Reading a minibinder interface, one change at a time

The starting design is an 85-residue minibinder, and its target is a Bacillus protein annotated as group-specific protein, possibly just one domain of it.

Target: MAVYFVSYKLFKTPNYYNALHETLQSYEAWMYHQDTTLLLYTKESSKEIYNKLKPCIDDEDSLLIFRVRNDKEGWLAPESWEWINSAFDTKL

Starting design: QNWHFNFDKIFEGMSAKDVEQFLRKEGLSIFFLRNLMKDAEVLSDDQLKAVFRVALEEKNGRRAVEERIEETGDERLKRALEAVQ

This is the structural model for those sequences.
Amino acid sequence: MAVYFVSYKLFKTPNYYNALHETLQSYEAWMYHQDTTLLLYTKESSKEIYNKLKPCIDDEDSLLIFRVRNDKEGWLAPESWEWINSAFDTKL
Amino acid sequence: QNWHFNFDKIFEGMSAKDVEQFLRKEGLSIFFLRNLMKDAEVLSDDQLKAVFRVALEEKNGRRAVEERIEETGDERLKRALEAVQ
């Protein structure tokens, strides 16, 4: 299982992107973060994620996918940090 | 904003043995285990016992199960733990 940071910029109205959001919500776990980003938790690779998401957007849209490790810093509300940090509690 | 899990789809149609094999292959994390216990009603009793068999192989897995039971008083989780130890 790996954690991915996904960022997108979508130029059409929200209802045009139902397939995008249905696909994002089909992964093992997911958490939207702000308006244009989310975290995914999945066994899939970034290439496999891209191949499933790319058909759901237009050519002028943008899509970025990074696999992330527990090396992060930022300025967020405490509860946002709690949710993000929990994804890296891997060792039994 | 919180994490959402597709546990019902992940475990659909799995036997207890299938659950154990899946969790050993993919690796059971504390993150996965804690969230699964919050949504444990999606699991059959046999599936829940299988999850706990894998979790109890490590001290941090046992601790997470025991903490959830203590925090919630969940009798179903308690019975599942008793059945596998």

Every structure and binding outcome here is a computer prediction, and none has been measured.

The binder sits on the target in two main places. Its short N-terminal strand pairs with the target strand around Trp30, laying binder Trp3 and Phe5 against a largely hydrophobic surface, while binder Asn6 hydrogen bonds to the neighboring target backbone. Further along, binder residues 28 to 34 meet target Tyr41 and the target's C-terminal stretch, from Ser86 to Leu92.

Each candidate is made from the best design so far, called the reference, and compared with it. All changes are in the binder.

The first candidate is Leu28Tyr, in a loop where leucine rests against target Leu92. The interaction with the target is predicted to suffer. Tyrosine only grazes target Asp89 and Lys91, and binder Trp3 and Phe5 lose some packing. The large ring probably fits poorly here, and the starting design remains the reference.

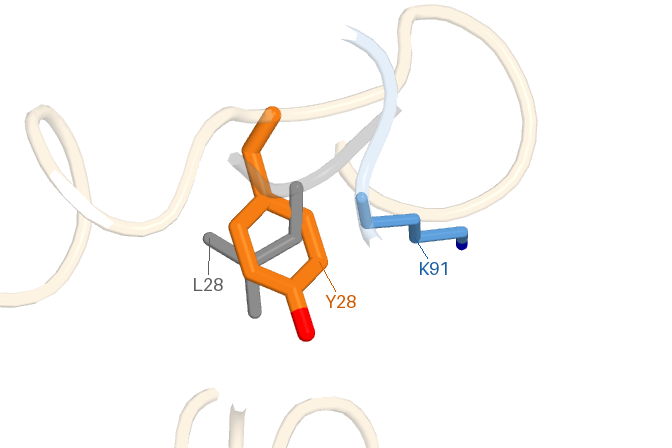
Leu28Tyr near target Lys91, with the old binder laid onto the new pose, the old side chain gray, the new one orange and target residues blue. These views use one predicted model apiece and draw its polar contacts as dashes; the text counts only contacts that most of the models share.

Ile30Leu falls in the third helix, where isoleucine touches target Asp89 and Leu92 and shares a backbone hydrogen bond with Asp89. This change seems to help predicted binding. Leucine keeps those contacts and also reaches target Lys91, perhaps because its branch sits farther from the backbone, which also suits a helix. Leu30 is carried forward.

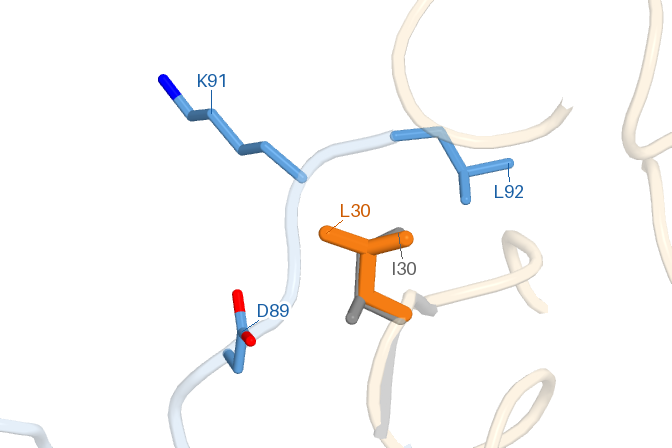
Ile30Leu with target Asp89, Lys91 and Leu92.

Phe5Lys replaces a strand residue that lies against target Ala29 and Tyr41. Binding drops sharply, per the model, which cannot place the variant on the target with confidence. A flexible, charged chain is likely a poor substitute for a ring on this hydrophobic patch. Phe5 stays.

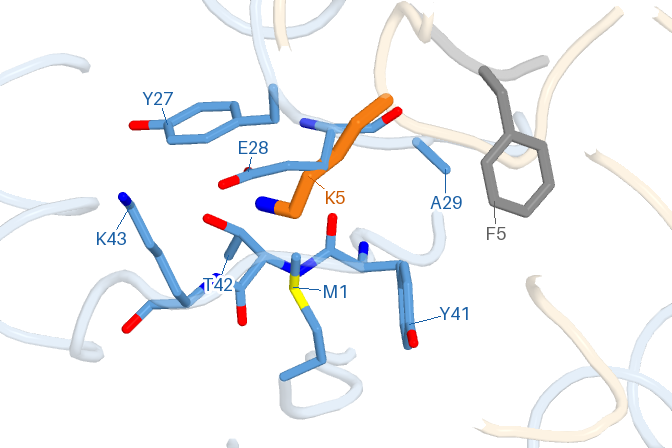
Phe5Lys laid onto the earlier pose, near target residues including Ala29 and Tyr41.

Asn2Thr and Leu30Met come together. Asn2, just before the strand, touches target Trp83, and Leu30 meets target Asp89, Lys91 and Leu92. The modelled interaction suffers. Thr2 only brushes target Trp30 and Met31, and Met30 holds no consistent contact. Either loss could matter, and neither change is kept.

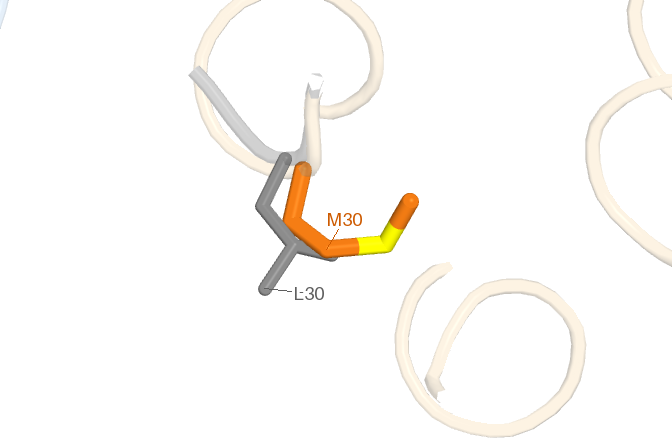
Leu30Met, with the old binder laid onto the new pose and no target residue close enough to draw.

The next candidate pairs Phe22Tyr with Glu58Asp. Phe22, in the second helix, skims target Met1, while Glu58, in a loop, leans on target Leu92. The pair seems neutral for predicted binding. Tyr22 only grazes target Met1 and Glu28, and Asp58 still meets Leu92. Both behave much like the residues they replace, and the reference stands.

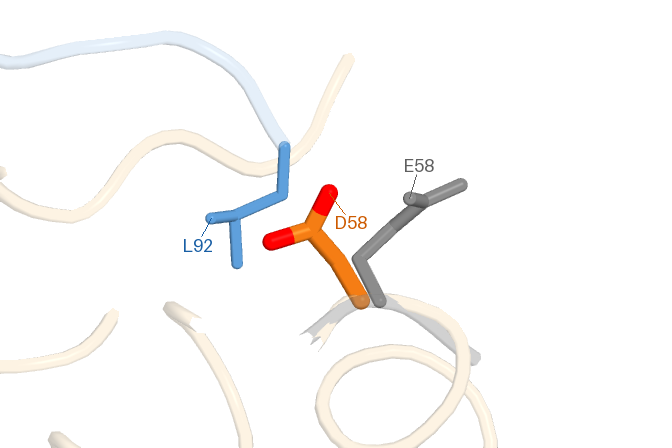
Glu58Asp with target Leu92.

Ile10Asp alters a residue of the first helix that rests against target Glu28. Computed binding falls steeply, and no reliable pose emerges. Aspartate removes a hydrophobic surface and would bring a negative charge up to a glutamate, both plausible reasons. The change is dropped.

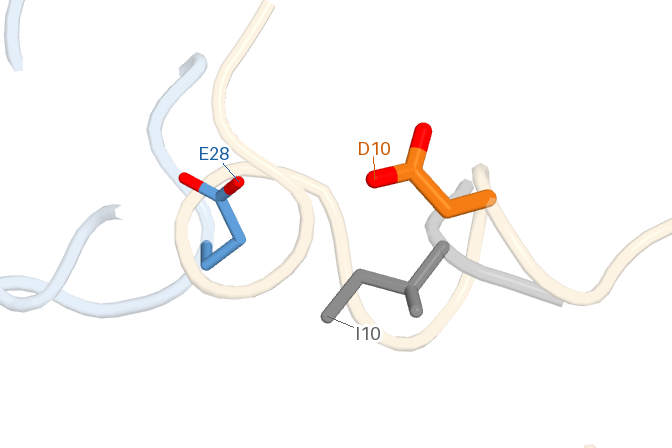
Ile10Asp laid onto the earlier pose, beside target Glu28.

Ile10Leu changes the same isoleucine against target Glu28. The predicted interaction benefits. Leucine keeps that contact, but the binder shifts on the target. Binder Asn2 leaves target Trp83 to hydrogen bond with the backbone of target Tyr32, and binder Trp3 trades target Ala29 and Trp30 for Glu79. The gain may come from this reseating more than from the leucine's own contact. Leu10 joins the reference, whose contacts now reflect the new pose.

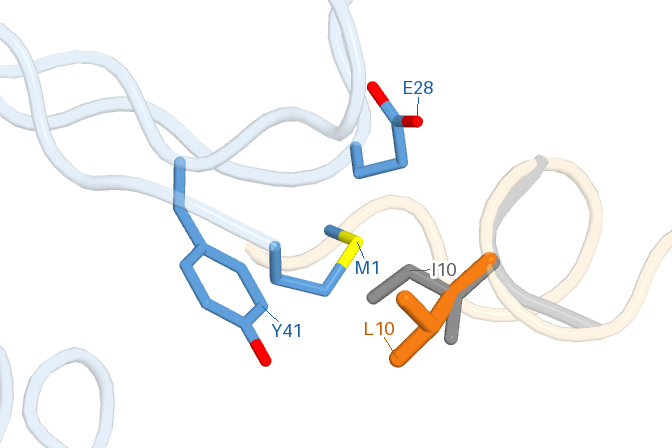
Ile10Leu near target Met1, Glu28 and Tyr41, with the old binder laid onto the new pose.

Lys9Ala arrives with Ala55Gly. Lys9, in the first helix, touches target Glu28, whereas Ala55, in the fourth, has no regular target contact. The combination seems to hurt predicted binding. Ala9 still touches Glu28, and Gly55 stays off the interface. Losing a positive charge near the glutamate could be responsible, but so could a glycine loosening its helix. Both are set aside.

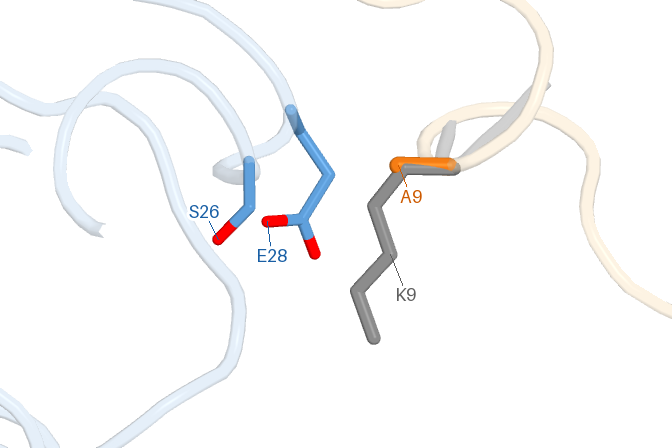
Lys9Ala near target Ser26 and Glu28, with the old binder laid onto the new pose.

Glu58Asp now appears alone, and in the current pose Glu58 has no lasting contact with the target. Binding drops a long way, per the model. Asp58 touches target Leu92, while binder Asn2 loses its hydrogen bonds to target Tyr32 and binder Ser29 loses one to target Ser86. The local contact does not explain such distant losses. The same change was part of a neutral pair earlier, a reminder that context matters. Glu58 stays.

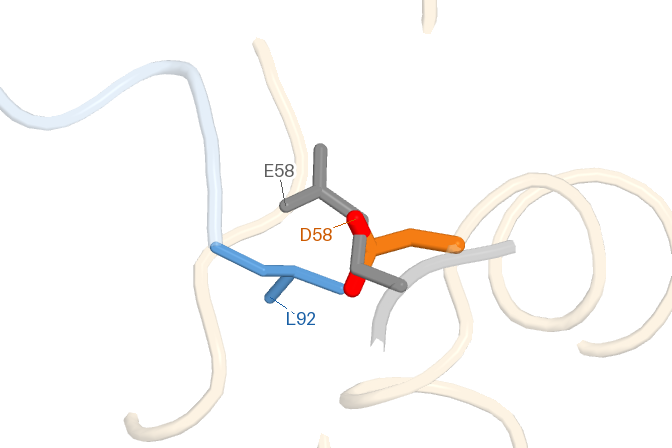
Glu58Asp beside target Leu92.

Lys9Asp is combined with Ser29Asn. Lys9 lies against target Glu28, and Ser29, in a loop, touches and hydrogen bonds to target Ser86. The predicted interaction suffers badly, leaving no trustworthy pose. Asp9 may repel Glu28, and asparagine may be too large for the serine's place, but the two effects cannot be separated. The reference is unchanged.

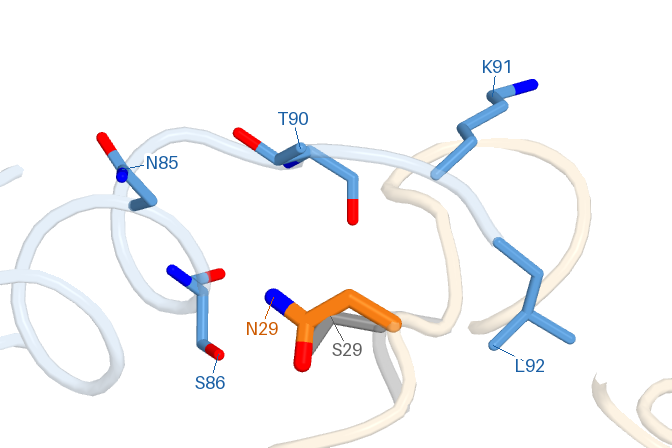
Ser29Asn laid onto the earlier pose, near target residues including Ser86, Thr90 and Lys91.

Arg24Ile changes a residue of the second helix that makes no consistent target contact. It seems neutral for computed binding. Isoleucine does not engage the target either, which is probably why removing a charge matters so little. Arg24 is retained.

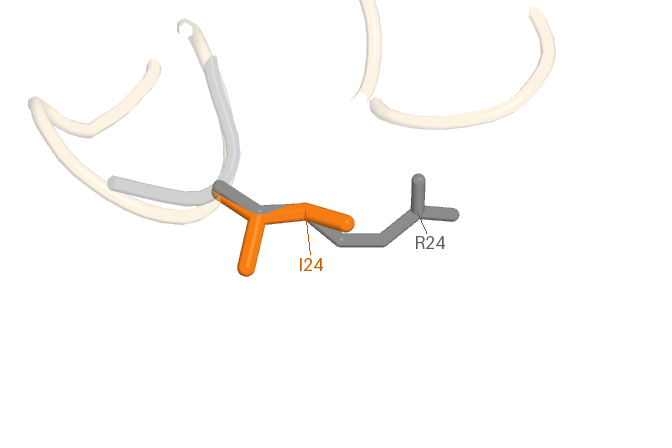
Arg24Ile, with no target residue close enough to draw.

Phe5Tyr comes with Leu28His. Phe5 now lies against target Ala29 and Trp83, and Leu28 just brushes target Lys91. Binding rises, per the model. Tyr5 preserves the ring and its packing, His28 touches and hydrogen bonds to Lys91, and binder Trp3 gains a hydrogen bond to target Glu79. An uncharged histidine can accept a hydrogen bond from lysine, though this candidate alone cannot assign the credit. Both changes enter the reference.

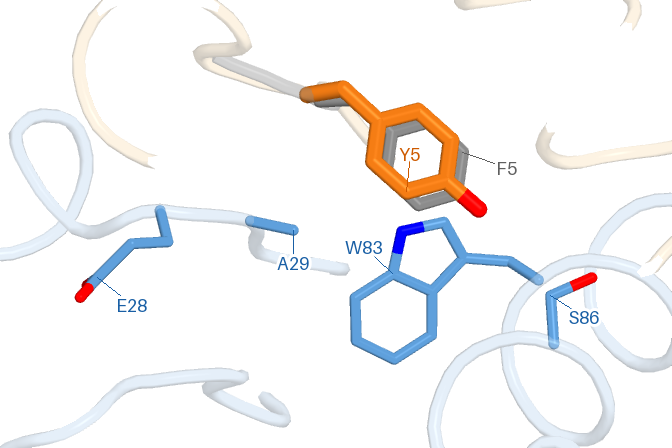
Phe5Tyr with target Glu28, Ala29, Trp83 and Ser86.

Leu10Ile and His28Leu restore two starting residues. Leu10 touches target Met1 and Glu28, and His28 holds target Lys91. The predicted interaction is essentially unaffected. Ile10 keeps only Glu28, while Leu28 packs against target Leu92 and forms a backbone hydrogen bond with it. Binder Glu58 gives up a salt bridge with Lys91 and also turns to Leu92. The target's tail apparently can be held in either way.

This variant differs from the earlier Ile30Leu design only by Tyr5, yet it matches a reference that has improved twice since, which suggests that the tyrosine is useful in itself. The reference keeps Leu10 and His28.

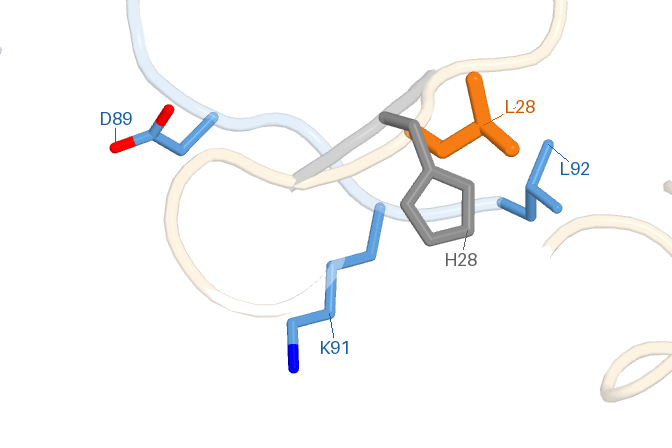
His28Leu with target Asp89, Lys91 and Leu92.

His28Tyr again replaces the histidine bonded to target Lys91. It seems to hurt predicted binding. Tyrosine merely skims target Asp89 through Leu92, without the hydrogen bond, and binder Trp3 loses its bond to target Glu79. As with Leu28Tyr, the larger ring appears unable to settle here. His28 stays.

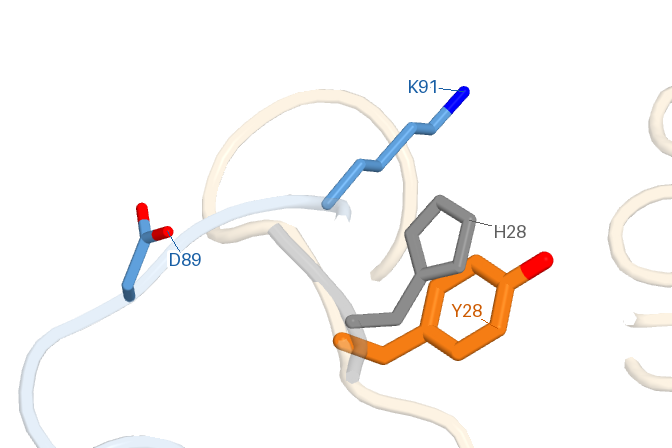
His28Tyr near target Asp89 and Lys91.

Asn6His changes the loop residue just after the strand. Asn6 hydrogen bonds to the backbone of target Gln25 and Tyr27, and it both touches target Glu28 and pairs with its backbone. Modelled binding drops sharply. Histidine keeps the Gln25 and Glu28 contacts but loses the bond to Tyr27, and the binder's polar links to target Glu79 and, through Glu58, to target Lys91 also go. A ring probably cannot reproduce the amide's geometry, so Asn6 stays.

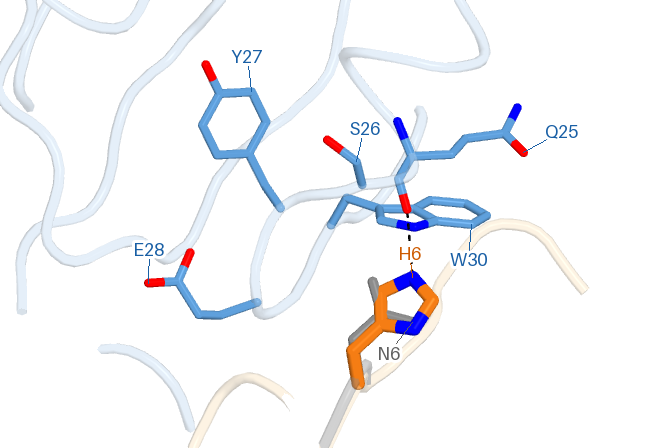
Asn6His with target Gln25, Ser26, Tyr27, Glu28 and Trp30.

Phe32Leu lies in the third helix, where phenylalanine now only grazes target Ser86. The predicted interaction suffers. Leucine grazes the same residue, so direct contact explains little. Binder Trp3 loses its bond to target Glu79 and binder His28 its packing on target Lys91, hinting that the ring supports the binder's shape. Phe32 is kept.

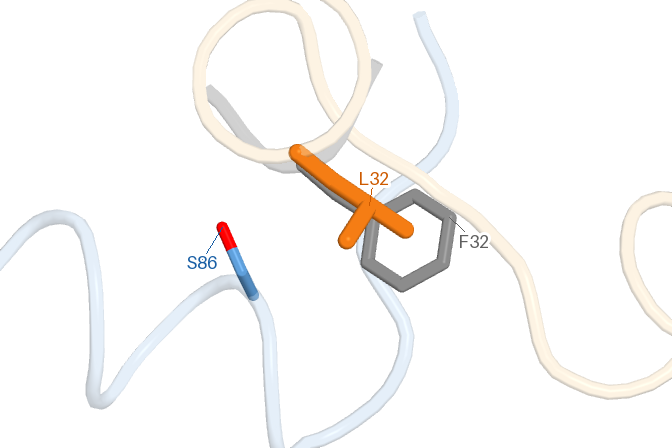
Phe32Leu beside target Ser86.

Asn6Ser replaces the asparagine that bonds to the backbone of target Gln25, Tyr27 and Glu28. It seems to hurt predicted binding severely. Serine retains the Glu28 contacts but reaches neither Gln25 nor Tyr27, and the same distant links break as with histidine. Serine is probably too short to bridge this turn, and Asn6 remains.

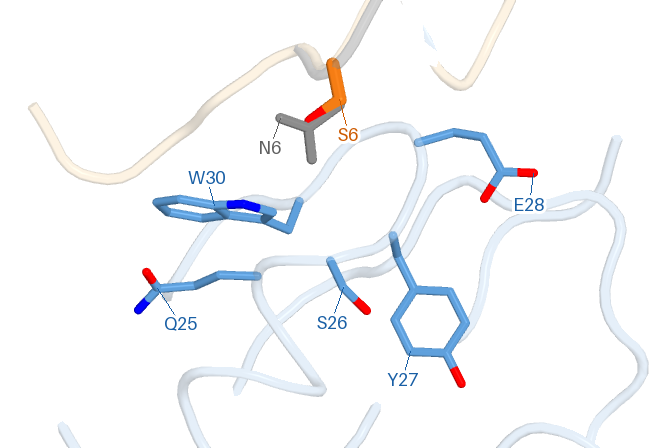
Asn6Ser with target Gln25, Ser26, Tyr27, Glu28 and Trp30.

The best design overall carries Phe5Tyr, Ile10Leu, Leu28His and Ile30Leu. It is predicted to bind far better than the starting design, with a confidently modelled interface.

Final design: QNWHYNFDKLFEGMSAKDVEQFLRKEGHSLFFLRNLMKDAEVLSDDQLKAVFRVALEEKNGRRAVEERIEETGDERLKRALEAVQ

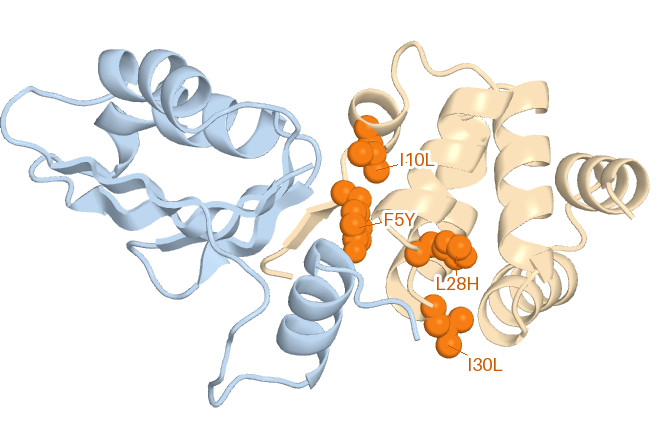
The final complex, with the target pale blue, the binder pale orange and the side chains that differ from the start as orange spheres.

The predictions favor a binder whose N-terminal residues pair with the target backbone at Glu28, Trp30 and Tyr32. Along that stretch, binder Trp3 covers target Met31, Glu79 and Trp83, and position 5 suits an aromatic ring, apparently best tyrosine, against target Ala29 and Trp83. Position 6 favors asparagine, whose amide reaches the backbone of target Gln25 and Tyr27. Beside target Glu28, the model prefers leucine or isoleucine at position 10 and, less certainly, lysine at 9.

At the target's C-terminal end, binder position 28 accepts histidine against target Lys91, or leucine against target Leu92 when paired with Ile10. Binder Ser29 bonds to target Ser86, binder Phe31 covers target Glu79, Glu82 and Trp83, and binder Glu58 forms a salt bridge with Lys91. Leu30 and Phe32 are also favored, although neither makes a firm contact in the final pose.

The predictions argue against lysine at binder position 5, histidine or serine at 6, aspartate at 10 and possibly 9, tyrosine at 28, leucine at 32 and, in the shifted pose, aspartate at 58.